The starting design is a 63-residue minibinder with four helices, and its target is a STAS domain-containing protein from Marinagarivorans.

Target sequence: MKLESTLTNGTRHITLVGDFDAEGALTARDKIESFCADNEAQIVNIDMTHVPFLDSSGIGALVYLFKRLKASNCKMELSGVAGQPAELMKLLRVNQAITINWGDDNLQGLAV

Starting binder sequence: PSEEVIEELVRLIEAAEDRLAASGSGAAARRRRFSREEQRRQFRAYMRRLSEEDVREQIRIAQ

Every structure and outcome here reflects how a prediction model sees the interface, and none is a laboratory measurement.

The binder's helix 1 lays I13, A16 and L20 against a patch containing target L88, L91 and L92. Binder R31 in helix 2 and R33 in the following loop pair with target D19, D21 and E23, with binder F34 alongside. Helix 3 brings F43, Y46 and M47 around target G60, whose lack of a side chain leaves room for large neighbours. In helix 4, binder D54 and E57 form salt bridges with target K67.

Each mutant is built from, and compared with, the best design so far, called the parent sequence. Swaps always refer to binder residues.

What happens with M47->F/D54->Y/I61->Y? The mutant scores far below the parent sequence. Originally M47 touches target G60 and V63, D54 pairs with target K67, and I61 in helix 4 rests on target R93 and A97. Three new rings may crowd these sites while removing a useful charge, but the mutant cannot be placed reliably, so the cause is uncertain.

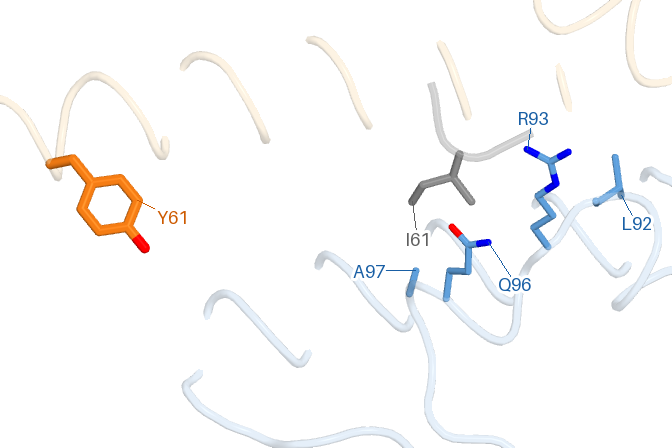
I61->Y is laid onto the parent's pose, with the old side chain gray, the new one orange, and target L92, R93, Q96 and A97 blue. The close-ups each come from a single predicted structure, whose polar contacts are dashed; the description keeps to bonds found in a majority of the models.

How does A16->P/R31->Y fare? It is predicted to be severely damaging, and no dependable pose emerges. Proline lacks the backbone NH that a helix uses for hydrogen bonding, so it may distort helix 1 where A16 meets target L91 and L92. Tyrosine, meanwhile, cannot reproduce the salt bridge from R31 to target D19.

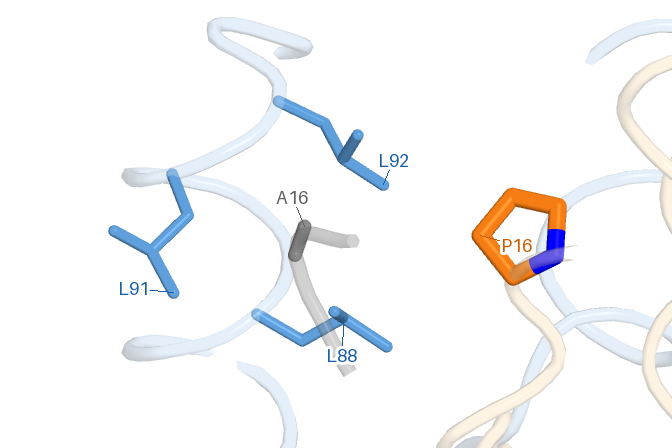
A16->P is overlaid on the parent's pose beside target L88, L91 and L92.

What if one nonpolar side chain shrinks and another grows, as in I13->A/L50->F? This is expected to hurt badly. I13 reaches target S56 and L92, while L50, in the loop after helix 3, lies against target Y64 and K67. Alanine might leave a gap and phenylalanine might not fit, though the mutant's placement is too uncertain to tell.

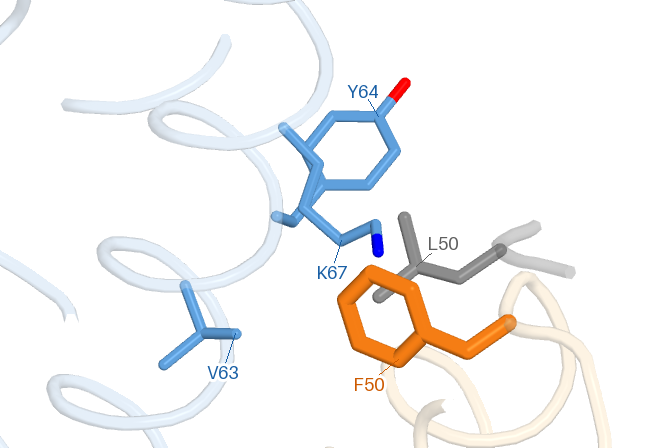
L50->F is shown with target V63, Y64 and K67.

Where does A16->I/Q42->N/D54->Q land? It is inferior by the score. I16 still meets target L91 and L92, but nearby helix 1 contacts shift. In helix 3, the shorter N42 gives up target A22 and L26 and hydrogen-bonds to target S57. Q54 stays on target K67 without the salt bridge. Any of these changes could contribute.

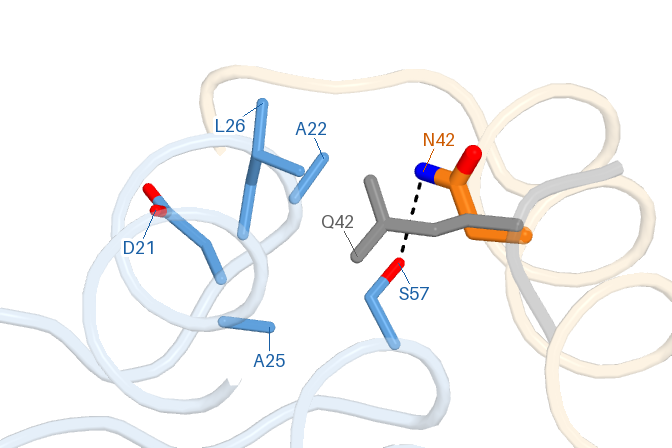
Q42->N appears among target A22, L26 and S57.

What comes of L12->F/E17->A/R49->E? The swaps are predicted to be tolerated, with about the same score, and the parent sequence stays. Position 12 only grazes target L92 either way. A17 loses a hydrogen bond to the backbone of target S56. E49 removes a positive charge near target R29 and R68 but drops a hydrogen bond to target Y64. Gains and losses may cancel, or all may be small.

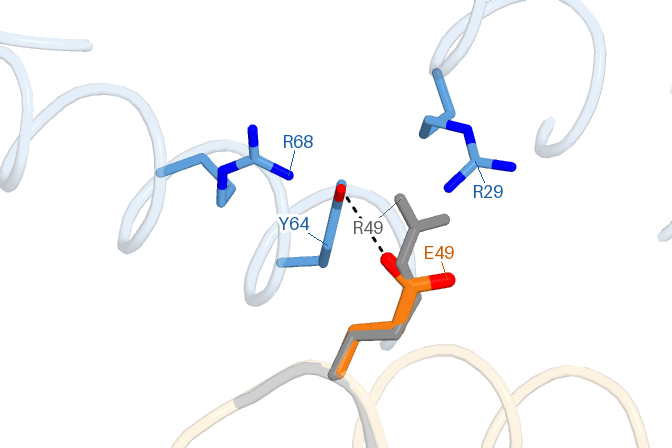
R49->E is drawn with target R29, Y64 and R68.

And I13->V/S25->N/R49->G? This combination is predicted to improve binding. V13 keeps the contacts with target S56 and L92, and loop residue N25 just brushes target E87. G49 has little contact with target Y64, but the arginine near the target's own arginines is gone. Less repulsion is a plausible reason, although the mutant containing E49 also removed that charge without a net gain. No swap is isolated, and all three enter the parent sequence.

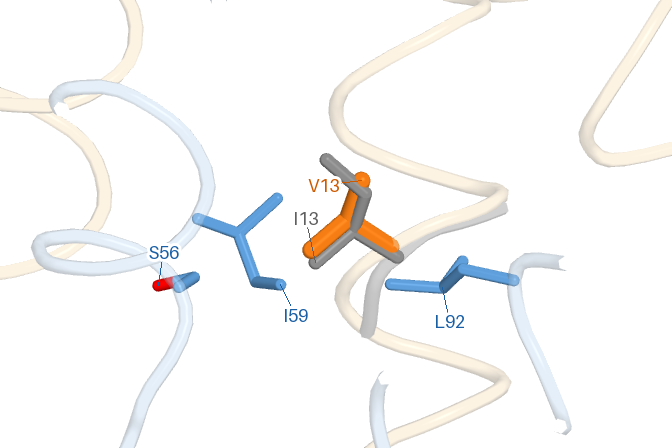
I13->V sits beside target S56, I59 and L92.

How does helix 4 take D54->T/Q58->R? The mutant scores far below the new parent sequence. T54 touches target K67 without a salt bridge, and R58 contacts target V63 and A97 where glutamine met target V63 and K67. Removing a negative charge and adding a positive one probably suits the surroundings of this lysine poorly.

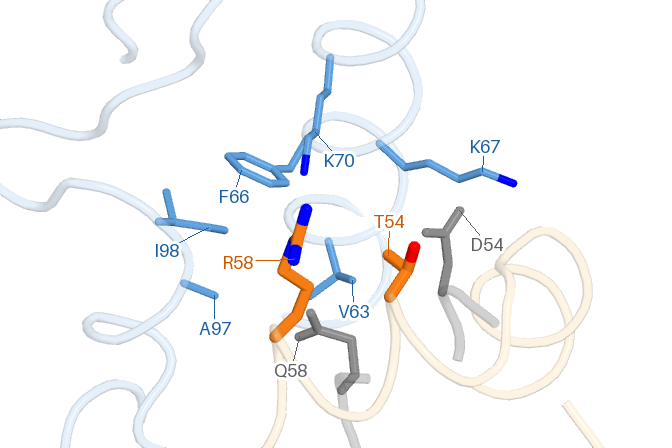
D54->T/Q58->R is shown near target V63, K67 and A97.

What does L20->Y/I61->E do? It is predicted to impair binding. Y20 retains target Q84 and E87 but loses target L88, while E61 retains target A97 but loses target R93. The salt bridge from binder D54 to target K67 also disappears. New polar contacts, including binder E57 with target K70, apparently do not compensate.

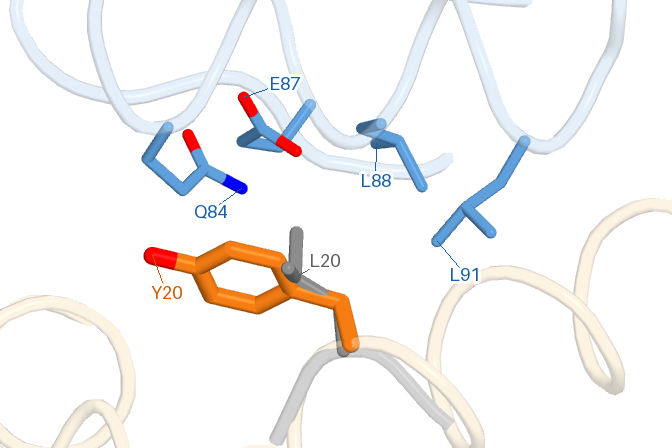
L20->Y faces target Q84, E87, L88 and L91.

What about E17->R/L20->M/Q63->F? It is far inferior by the score. In the parent, E17 hydrogen-bonds to the backbone of target S56, L20 lies on target Q84, E87 and L88, and the terminal Q63 bonds through its backbone to target R93. Without a trustworthy pose for the mutant, the contacts cannot identify the costly swap.

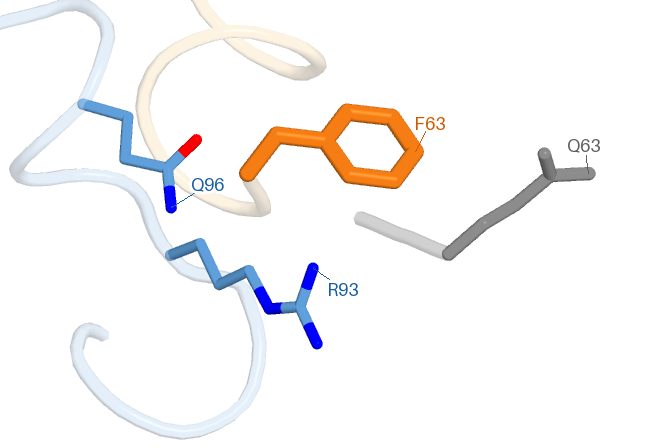
Q63->F is laid onto the parent's pose near target R93 and Q96.

How does R33->I/F43->W/G49->N compare? It is expected to hurt greatly. W43 gains contacts with target S56 and I59, and N49 rests on target Y64. However, I33 gives up the salt bridges to target D21 and E23, and binder E17 and F34 lose some packing. Added contacts in one place need not improve the interface as a whole.

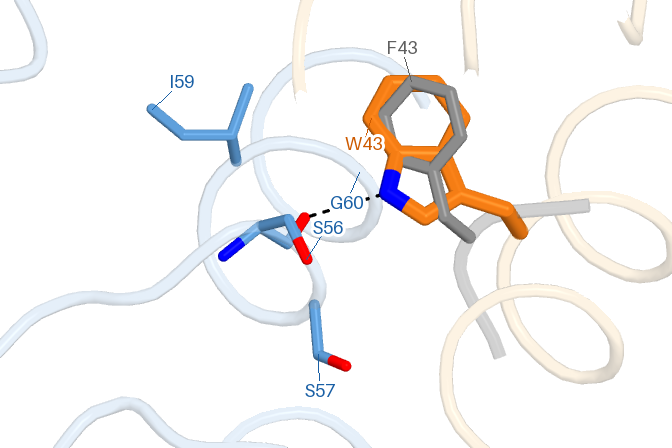
F43->W appears with target S56, S57, I59 and G60.

What follows from F34->V/G49->Q? The pair is predicted to be highly damaging. F34 spans target D21, A22 and E23, whereas valine reaches only the alanine, and neighbouring binder R33 loses its bridge to target D21. Q49 adds hydrogen bonds to target R29 and Y64. The ring may brace the loop, although a cost from filling position 49 cannot be excluded.

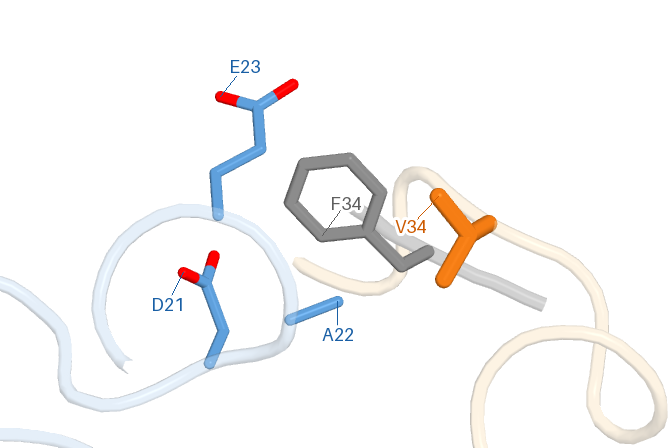
F34->V is drawn against target D21, A22 and E23.

What is the effect of E17->Q/Y46->W? It is predicted to be advantageous, and both swaps join the parent sequence. W46 keeps tyrosine's packing with target R29, G60, A61 and Y64 and extends it to target A25 and L26. Its hydrogen bond moves from the backbone of target A25 to that of target S57. Q17 still touches target S56 but loses its hydrogen bond there, along with contact to target L88. The larger ring plausibly fills the site more completely, though its effect is not tested separately.

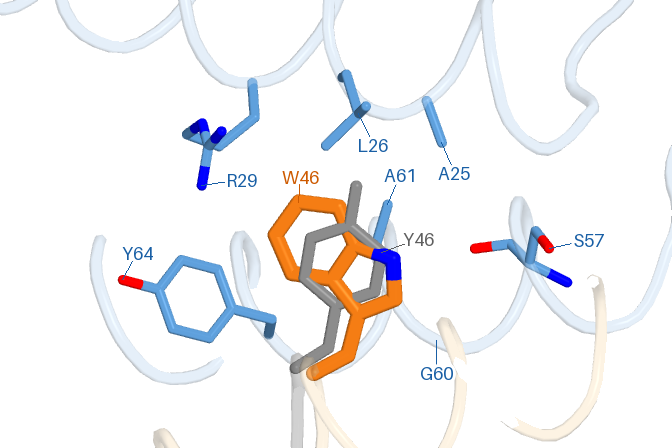
Y46->W is shown among target A25, L26, R29, S57, G60, A61 and Y64.

How does this parent respond to A16->P/Q58->R? The mutant scores far below it and has no reliable placement. Proline again replaces the helical alanine facing target L91 and L92, and arginine replaces a glutamine resting on target V63. Each swap appeared in an earlier large setback, so both remain suspects.

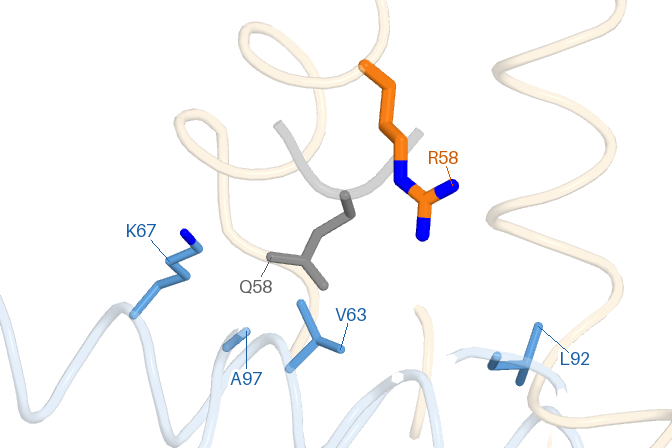
Q58->R is overlaid on the parent's pose with target V63, K67, L92 and A97.

Where does A27->V/F34->Q/A45->S stand? It is predicted to impair binding sharply. V27 scarcely reaches target F53, and position 45 has no lasting contact before or after. Q34 keeps target D21 and A22 but loses target E23, and binder R33 again loses its bridge to target D21. The repeated pattern suggests that phenylalanine helps position its charged neighbour.

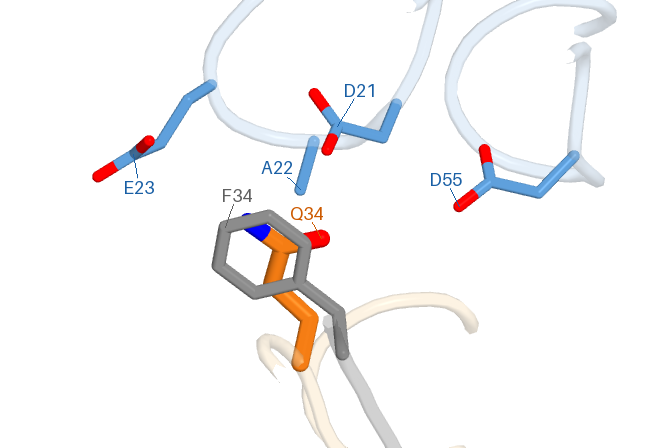
F34->Q lies near target D21, A22, E23 and D55.

And the pairing F34->Q/Q42->E? It scores below the parent sequence. This time Q34 makes no persistent contact. E42 gains a salt bridge with target R29 but surrenders the hydrogen bond to the backbone of target A22, while binder W46 loses target L26. The new charge pair seems insufficient to cover these losses.

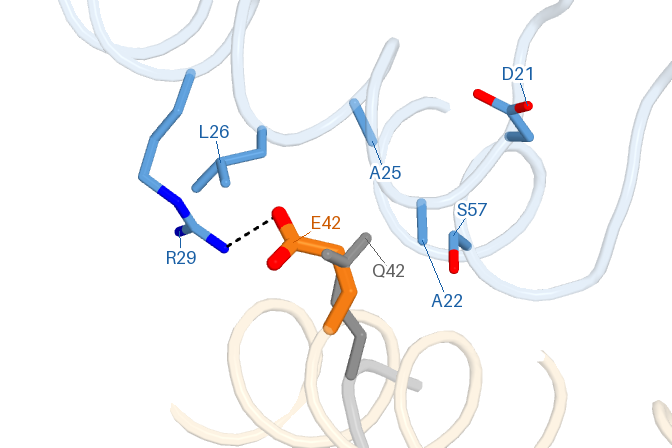
Q42->E is pictured with target A22, L26, R29 and S57.

What results from L12->F/F43->V/L50->E? The swaps are expected to hurt severely, and the pose becomes uncertain. F12 was tolerated in an earlier combination, which points toward the other two. Valine may be too small to cover target S56 and G60 as F43 does, and glutamate may be a poor substitute for leucine against target Y64, even with target K67 nearby.

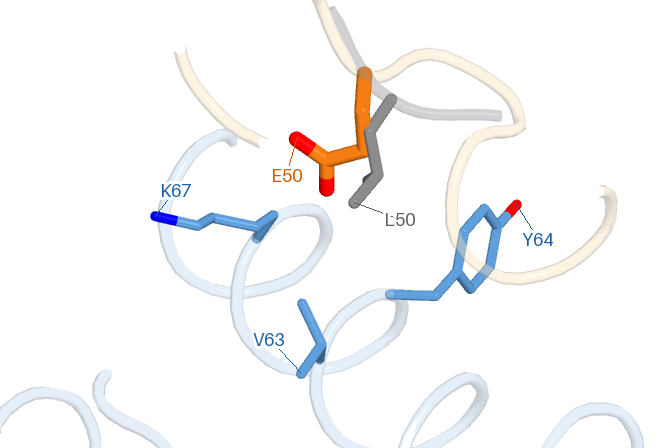
L50->E is laid onto the parent's pose beside target V63, Y64 and K67.

How does A45->S/Q58->M turn out? It scores about level with the parent sequence and is not carried forward. S45 has no sustained contact, and methionine rests on target V63 as glutamine does. Binder R30 takes over the salt bridge to target D19 from binder R31. A flexible, uncharged side chain appears acceptable at position 58.

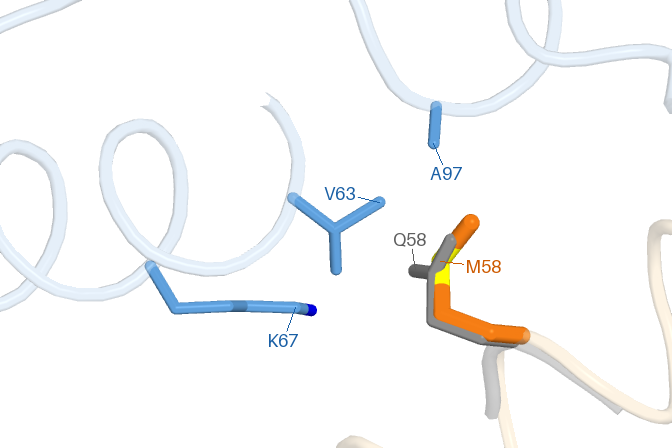
Q58->M appears beside target V63, K67 and A97.

What happens under L20->S/F43->K? The mutant is far inferior by the score, with no credible pose. Serine probably cannot match leucine's reach across target Q84, E87 and L88. Lysine would put a charge where a ring covers target S56 and G60, and shielding a charge from water is generally costly.

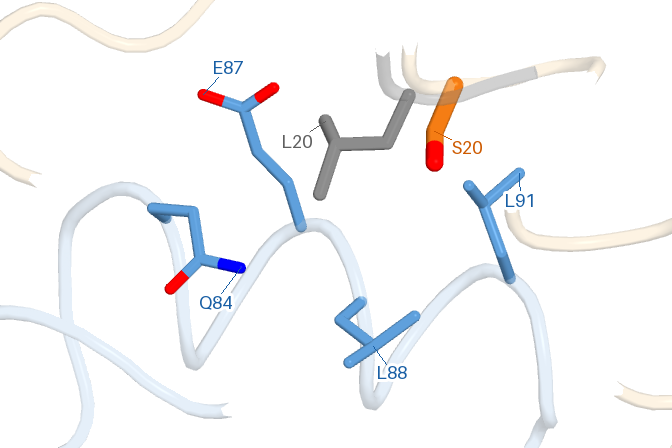
L20->S is overlaid on the parent's pose near target Q84, E87, L88 and L91.

How does Q42->V/F43->T/E57->W perform? It is predicted to be strongly damaging. V42 keeps its packing partners but loses the hydrogen bond to target A22. T43 hydrogen-bonds to target S56 and S57 while leaving target G60. W57 exchanges a salt bridge for packing on target F66, K67 and A97. Each swap sacrifices a specific interaction, and their shares of the loss cannot be separated.

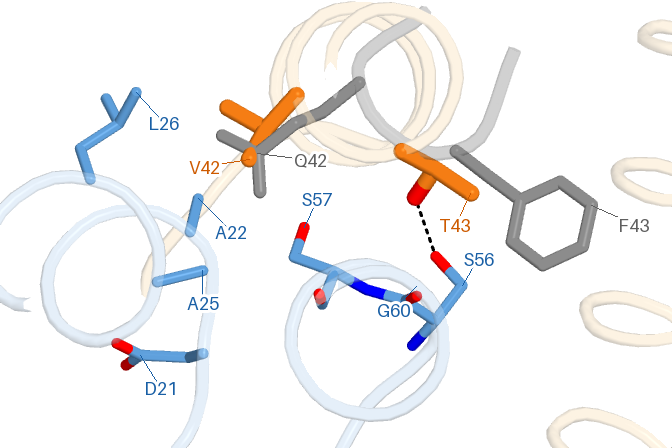
Q42->V/F43->T is shown with target A22, L26, S56, S57 and G60.

The best design overall carries I13->V/E17->Q/S25->N/Y46->W/R49->G. It scores far above the starting design, and its interface is predicted with confidence.

Final binder sequence: PSEEVIEELVRLVEAAQDRLAASGNGAAARRRRFSREEQRRQFRAWMRGLSEEDVREQIRIAQ

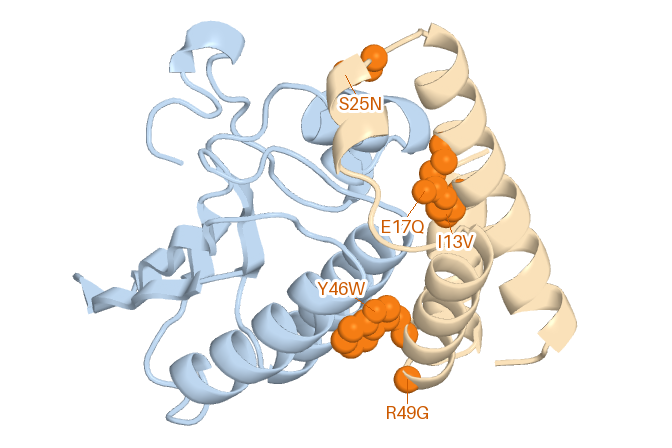
The whole final complex shows the target in pale blue and the binder in pale orange, with side chains that differ from the start as orange spheres.

Against this target, the predictions favor an aromatic centre on binder helix 3: F43 over target S56 and G60, and W46 reaching from target A25 and L26 to Y64. Beside them, binder Q42 supplies an amide long enough to hydrogen-bond to the backbone of target A22. On helix 1 they favor aliphatic side chains, with V13, A16 and L20 facing the target's leucine patch. Binder M47, L50 and I61 provide further nonpolar packing.

Around this centre, the predictions favor matching charges. Binder R31 and R33 face target D19, D21 and E23, apparently supported by the ring of binder F34, and binder D54 and E57 face target K67. Uncharged residues appear suitable at binder positions 17 and 58, and the best design has no positive charge at position 49, next to the target's arginines.

The predictions disfavor combinations that put proline in helix 1, replace F34 or F43, place arginine at position 58, or remove the charges at binder positions 33, 54 and 57. Because every mutant contains several swaps, these preferences remain inferences, firmest where the same pattern recurs with different companions.